# A helical minibinder against a bacterial DUF1330 protein

The starting design was a 70-residue minibinder with three helices and no reliably placed position on its target, a bacterial DUF1330 domain-containing protein. All structures and binding changes here were computed by a predictive model, not measured.

Target sequence: MAEHYIDPSPANFQAFKDLPRDEPILMLNLLRYRNLAQYPPGHEHHGNGWSGRRAYEEYGTTSGPIFKRVGGEIVWRGAFQAMVTGPDDQSWHDGFVARYPHAGAFFEMITDADYKQAVINRTAALIDSRLMRFEPGEVGGGFG

Starting binder sequence: QSPISSLYDEEDAAFFLQFGLSAVIQGDEERIEEIERLLEEGEEEAEEEGNEELRERFREYSREFDSYQQ

This is the structural model for those sequences.
Amino acid sequence: MAEHYIDPSPANFQAFKDLPRDEPILMLNLLRYRNLAQYPPGHEHHGNGWSGRRAYEEYGTTSGPIFKRVGGEIVWRGAFQAMVTGPDDQSWHDGFVARYPHAGAFFEMITDADYKQAVINRTAALIDSRLMRFEPGEVGGGFG
Amino acid sequence: QSPISSLYDEEDAAFFLQFGLSAVIQGDEERIEEIERLLEEGEEEAEEEGNEELRERFREYSREFDSYQQ
């Protein structure tokens, strides 16, 4: 019944850290936005009426320089249309895949002081999400 | 060969801040308390290992987490 995942749990984060740090990674994101963004009291955007999607755009704008500096790039992006196979009551708004040249780049990004400010927008924007690490594979060919 | 290292480092502290912000926004008092405990444990473990730089990082992150709560 618990379907609201915004940030990793400590156990999942540890498992992520235990994987190789010096290999390229793909980070699959599935996003469901709040109707109204939820900023903490005292934040400059608290109560400003932004939608979750608008807050996520702000996250993209403010995190972008750090994401690019560490070598990140978006390699796939799409708007969700339908759950073809999966839980009947689960839906999303958007998805994307970010590629990092190695897992250490992701850690460099999340420990950056400017990113720590930017990520507040992401937390305010989302009611649910998935963040999954994949090893890059060859593309093309068939399904297998 | 098992690694012998602290359970917590600077990356853990940064991630706990991100996790804690979500807990504050949601009003999840149990997770807020859990984050406070994890940051304290990280500082204590760094002290036991004699890692002054890491100890100072956890103290800084604890102050930052307090600021999320007004």
């Amino acid at each position: 019944m618990a379907e609201h995942y915004i940030d990793p749990s400590p156990a999942n984060f540890q498992a992520f850290k235990d994987l190789p740090r010096d290999e390229p990674i793909l980070m699959l994101n599935l996003l469901r936005y709040r109707n109204l963004a939820q900023y903490p009291p005292g934040h400059e955007h608290h109560g400003n009426g932004w939608s979750g999607r608008r807050a996520y755009e702000e996250y993209g704008t403010t995190s972008g320089p750090i994401f690019k500096r560490v070598g990140g790039e978006i390699v796939w992006r799409g708007a969700f249309q339908a759950m073809v196979t999966g839980p009947d009551d689960q839906s999303w708004h958007d998805g994307f895949v970010a590629r990092y040249p190695h897992a250490g780049a992701f850690f460099e990004m999340i420990t950056d002081a400017d990113y720590k400010q930017a990520v507040i927008n992401r937390t305010a924007a989302l009611i649910d999400s998935r963040l999954m690490r994949f090893e890059p594979g060859e593309v093309g060919g068939g399904f297998g | 060969q098992s690694p012998i290292s602290s359970l917590y480092d600077e990356e853990d502290a940064a991630f706990f801040l991100q996790f804690g912000l979500s807990a504050v926004i949601q009003g999840d008092e149990e997770r807020i308390e859990e984050i406070e405990r994890l940051l304290e444990e990280g500082e204590e473990e760094a002290e036991e290992e004699g890692n002054e730089e890491l100890r100072e990082r956890f103290r800084e992150y604890s102050r930052e987490f307090d600021s999320y709560q007004q």

Each design was made from the current lead, the best design up to that point, and its mutations were kept only if it improved on that lead. Target residues are marked as such, and all others belong to the binder.

## Along helices 1 and 3

The first design put S22Y into helix 1, where the serine had no assignable partners. With this mutation, the binder was predicted to grip the target more loosely than the starting design did. Its placement stayed uncertain, so no particular contact could be blamed.

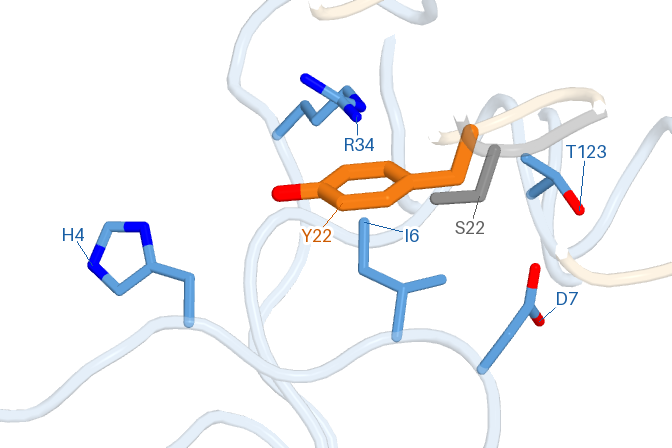
S22Y near target H4, I6, D7, R34 and T123, with the old side chain gray, the new one orange and target residues blue. Throughout, dashed lines are the polar contacts of just the one model drawn; some don't hold up in repeat predictions, and the text doesn't count them.

E60D shortened an acidic side chain in helix 3, again with no known partners. The computed affinity roughly equalled that of the starting design. D60 made no persistent contact with the target, and the mutation was set aside.

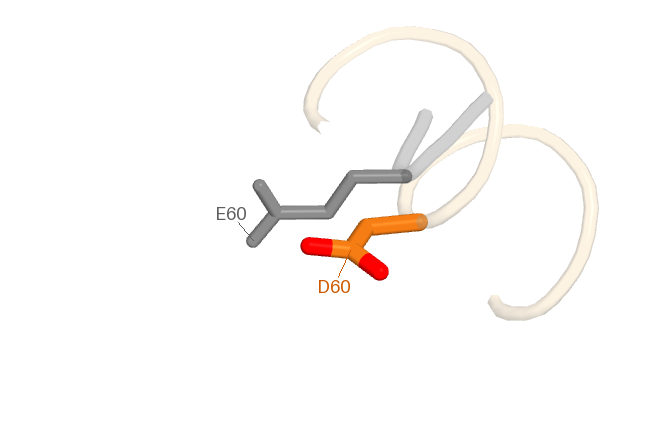
E60D, with no target residue near enough to draw.

E11R/F15E reversed one charge in helix 1 and replaced an aromatic ring with an acid, at positions whose contacts were still undefined. Affinity was estimated to be lower than the starting design's. No dependable pose emerged, and the cost could have come from either mutation.

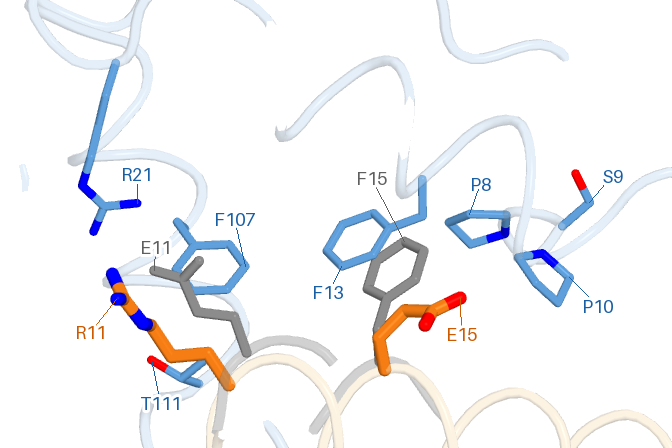
E11R/F15E with target P8, S9, P10, F13, R21, F107 and T111.

P3L/F15L placed leucines in the N-terminal loop and helix 1 of the same unsettled binder. This variant was predicted to bind far better, and it became the current lead. L15 nestled against target P8 and F13, while L3 found no lasting partner. A leucine fitting that nonpolar patch is the natural explanation, although the two mutations were never separated.

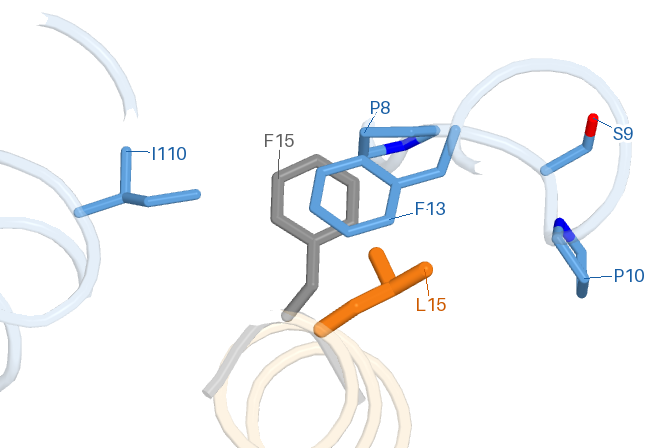
F15L with target P8, S9, P10, F13 and I110.

L17F enlarged a helix 1 residue that had no consistent contact with the target. Introducing it increased the predicted affinity, and it was carried forward. F17 lay against target K116, V119 and I120, suggesting that the ring reached a surface leucine could not. Elsewhere, E10 picked up target T111, Q18 met target V119, and V24 took over from L21 against target P40.

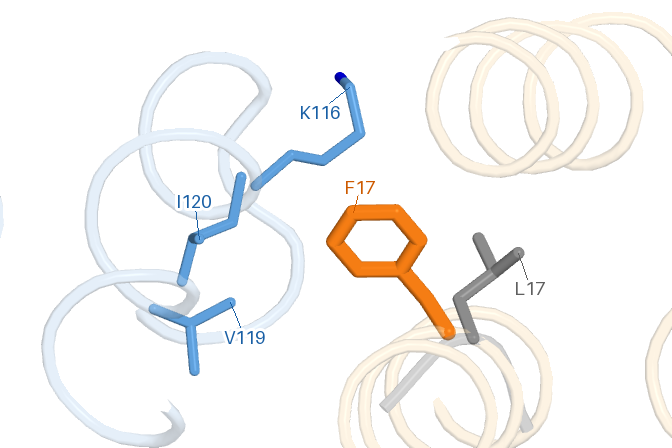
L17F with target K116, V119 and I120.

## Helix 3 and the surface around target K116

E60D/S67R changed two helix 3 residues that grazed target K116 and G42, respectively. Of the current lead and this variant, the better predicted binder was the variant, so both mutations were kept. D60 still only grazed target K116, and R67 brushed target P41 and Q117. Arginine's reach may have helped, since E60D alone had made little difference. That comparison came before the binder had a settled pose, however, so the credit remained uncertain.

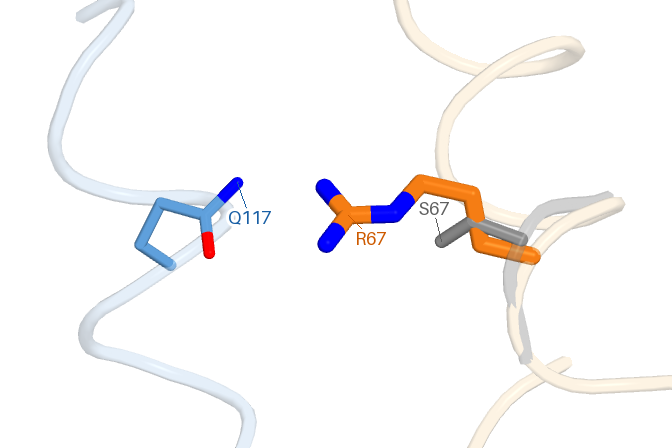
S67R with target Q117.

Y61F/E64Q altered two residues that rested on target K116, with E64 also hydrogen-bonding to target Q117. Once these mutations were made, the binder was expected to hold the target far more loosely than the current lead. F61 lost its steady contact and Q64 merely skimmed target Q117. Q18 gained a hydrogen bond to target D7, but E10, E11 and F17 all lost some packing. The tyrosine hydroxyl, the negative charge beside the target lysine, or both may have been holding helix 3 in place.

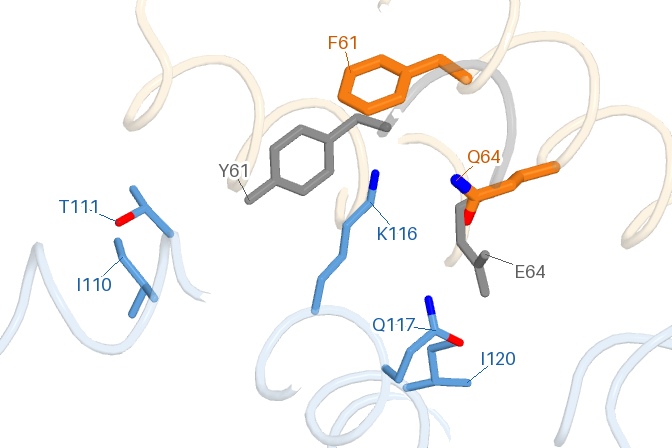
Y61F/E64Q with target I110, T111, K116, Q117 and I120.

Y61N changed only the tyrosine lying on target K116. Its modelled affinity trailed far behind the current lead's. N61 hydrogen-bonded to that lysine, and salt bridges formed from E64 to target K116 and from E11 to target K17. Yet F17, F19 and L21 came away from target V119, S9 and T123, respectively. The new polar interactions apparently could not repay the lost packing.

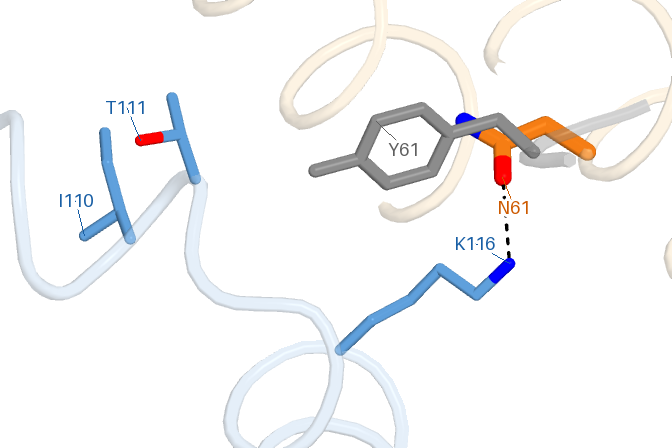
Y61N with target I110, T111 and K116.

S22N/Y61W enlarged both the serine that hydrogen-bonded to target D7 and the ring on target K116. Affinity was estimated to be far lower than the current lead's. W61 still leaned on the lysine, but N22 made only glancing contacts with target I6, D7, R34 and T123. L21 and I25 left target T123, and E11 left target T111. Either larger side chain could have disturbed the seating of helix 1.

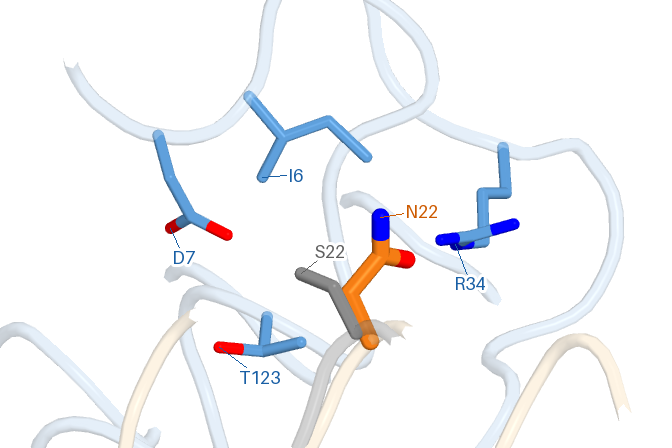
S22N with target I6, D7, R34 and T123.

## The N-terminal loop and helices 2 and 3

I4F changed a loop residue with no regular target partner. The variant probably bound about as well as the current lead, going by the prediction, and was not kept. F4 found no partner either, so the larger ring presumably had nothing to add.

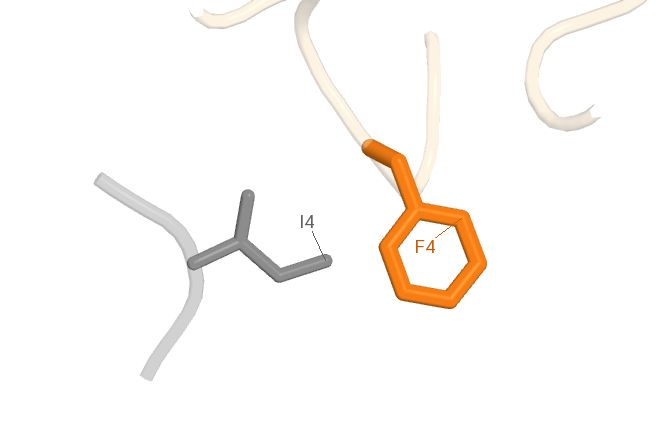
I4F, with the old binder laid onto the new pose and no target residue close enough to draw.

D60E/S62A lengthened the acid that grazed target K116 and removed a helix 3 hydroxyl with no stable target contact. Introducing the pair sharply decreased the predicted affinity. E60 still grazed the lysine and A62 stayed uninvolved, so the local contacts did not explain the drop. Helix 1 gained some contacts, but F19 and S22 lost their hold on target D7 and L21 left target T123, hinting at an indirect effect on the pose.

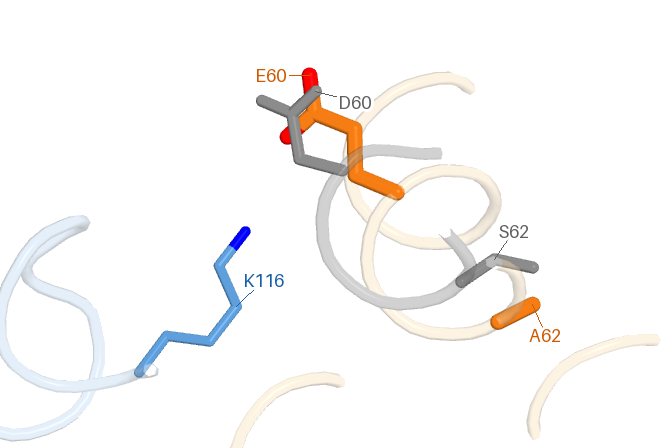
D60E/S62A with target K116.

E33R reversed a charge in helix 2, at a position that did not engage the target. Between this variant and the current lead, the lead was by far the better predicted binder. R33 did not engage the target either. E11 and Q18 gained polar interactions, while F19, L21 and I25 lost packing against target D7, T123 and P40, respectively. Altered electrostatics within the binder might have been responsible, but the contacts gave no direct cause.

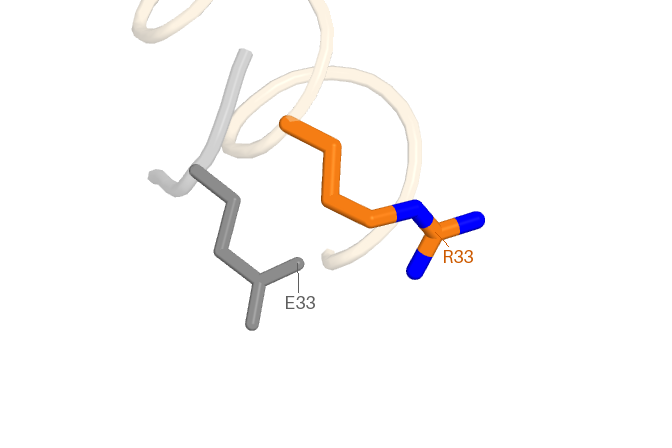
E33R, with no target residue within drawing distance.

## Helix 1 and the loop around target D7

F19L trimmed a ring that spread across target D7, P8, S9 and P10. With leucine there, the binder was predicted to grip more tightly, and this design became the current lead. L19 packed against target D7 alone. A smaller nonpolar side chain may have fitted more comfortably beside this loop, even though it touched less of it.

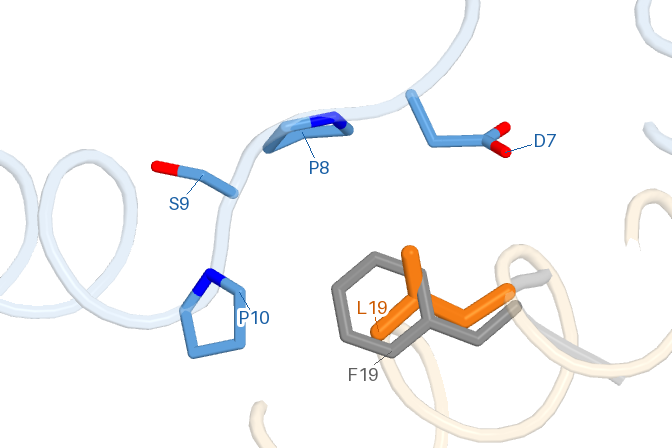
F19L with target D7, P8, S9 and P10.

L19E/R57M replaced that leucine on target D7, along with a helix 3 arginine that hydrogen-bonded to the backbone of target T111. The computed affinity fell far short of the current lead's. E19 only skimmed target D7, P8 and P10, M57 scarcely reached target T111, and E11 lost packing against target K17 and T111. Placing an acid beside an aspartate and removing a hydrogen-bond donor were both plausible costs.

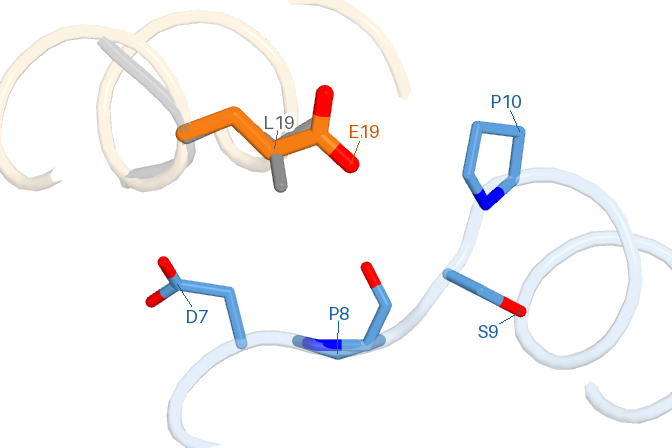
L19E with target D7, P8, S9 and P10.

## The helix ends and the loop around target P40

I25F put a ring where isoleucine sat against target Q38, P40 and T123. The estimated affinity was lower than the current lead's. F25 retained only target Q38, and L21 also slipped off target T123. The compact, branched isoleucine seemed better shaped to span the target's loop and neighboring helix.

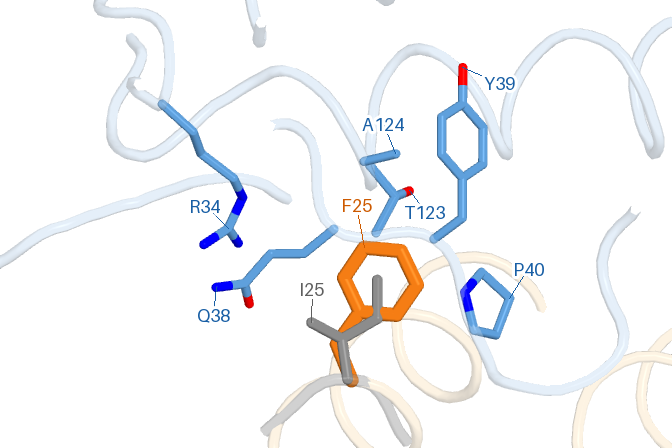
I25F with target R34, Q38, Y39, P40, T123 and A124.

L19V/Y68E shortened the leucine on target D7 and replaced a tyrosine lying against target P40, H43 and I120. By the prediction, this variant probably bound far worse. V19 hardly reached target D7, and E68 kept only target P40. Valine may have been too short, and glutamate too polar for a largely nonpolar patch, but their shares of the loss could not be separated.

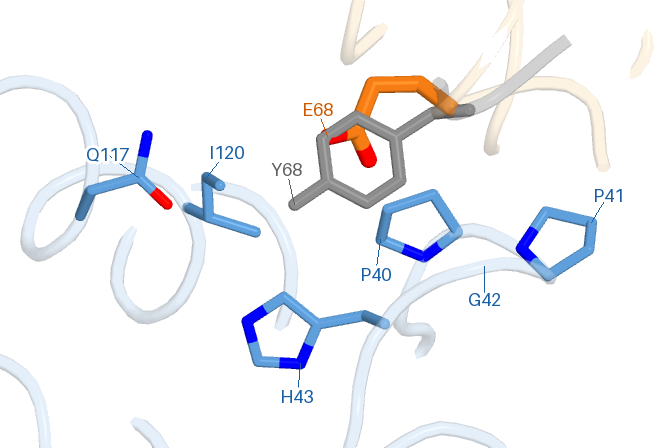
Y68E with target P40, P41, G42, H43, Q117 and I120.

E10R/V24L changed both ends of helix 1, where E10 rested on target T111 and V24 brushed target P40 and P41. Introducing the pair left the predicted affinity essentially unchanged, and neither was kept. R10 formed a salt bridge with target E108, L24 lightly touched target P40, and Q18 gained a hydrogen bond to target D7. The new interactions may simply have offset the packing given up.

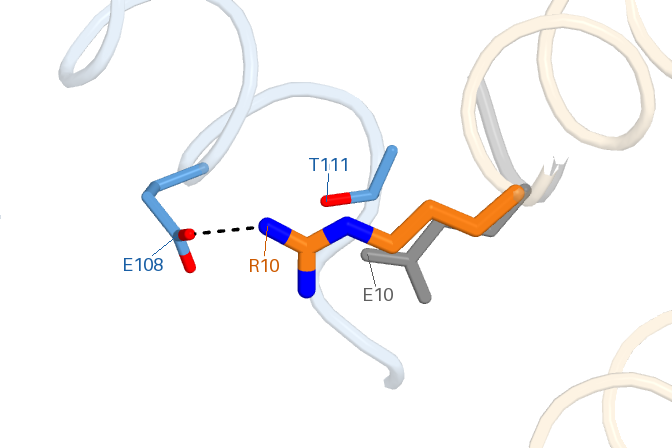
E10R with target E108 and T111.

Y68L substituted leucine for the tyrosine on target P40, H43 and I120. Of the variant and the current lead, the variant was the better modelled binder, and it took the lead. L68 preserved that packing and added a backbone-to-backbone hydrogen bond with target G42. R67 also hydrogen-bonded to that glycine's backbone, and E11 formed a salt bridge with target K17. The smaller side chain probably let the end of helix 3 approach the loop while still covering the nonpolar patch.

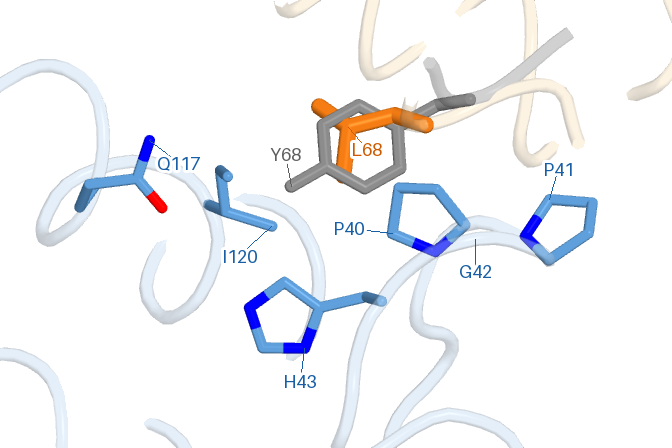
Y68L with target P40, P41, G42, H43, Q117 and I120.

Q70M changed the C-terminal residue, which just brushed target P41 and G42. Its predicted affinity about matched the current lead's, and it was not retained. M70 made the same faint contacts, suggesting that the position was too peripheral for added hydrophobicity to help.

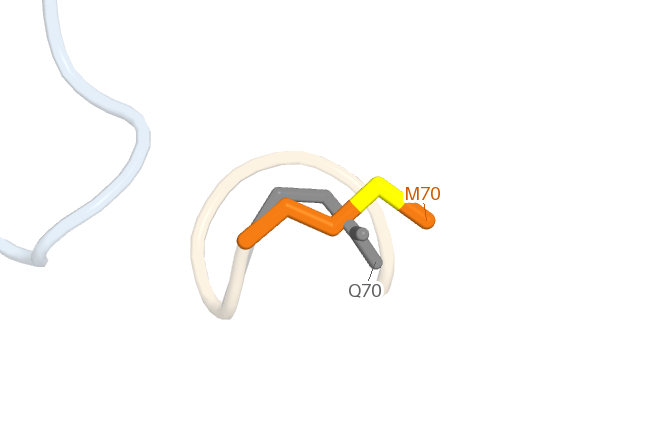
Q70M, with no target residue near enough to be shown.

## The interface as a whole

The best design overall was the Y68L variant, carrying P3L/F15L/L17F/F19L/E60D/S67R/Y68L relative to the start. It had a confidently modelled interface and was predicted to bind far better than the starting design.

Final binder sequence: QSLISSLYDEEDAALFFQLGLSAVIQGDEERIEEIERLLEEGEEEAEEEGNEELRERFRDYSREFDRLQQ

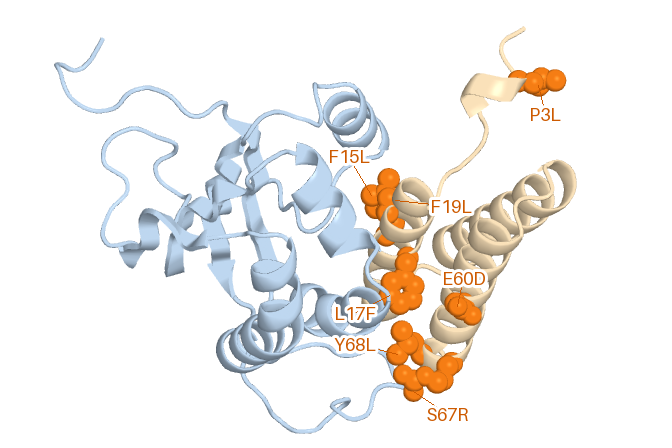
The final complex, with the target pale blue, the binder pale orange and side chains that differ from the start as orange spheres.

The predictions favor a nonpolar face on helix 1 with side chains sized to each site. That means leucine at 15 against target P8 and F13, phenylalanine at 17 against target K116, V119 and I120, and leucine at 19 beside target D7. L21, V24 and I25 extend this face toward target T123 and P40, and every design that lost the contact between L21 and target T123 fared worse. Around it, a small S22 hydrogen-bonds to target D7, while the acidic D9, E11 and D12 pair with target K17, and E11 with target R21 as well.

On helix 3, the predictions favor keeping R57 on the backbone of target T111, Y61 on target K116, and E64 between target K116 and Q117. At its end, they favor leucine at 68 on target P40, H43 and I120, with both it and R67 hydrogen-bonding to the backbone of target G42.

They argue against aromatic bulk at 19, 22 and 25 and, less certainly because the mutations came in pairs, against acids at 15, 19 and 68. Extra salt bridges or hydrogen bonds should not be expected to make up for widespread loss of packing, and a position away from the interface, such as E33, should not be assumed free to change.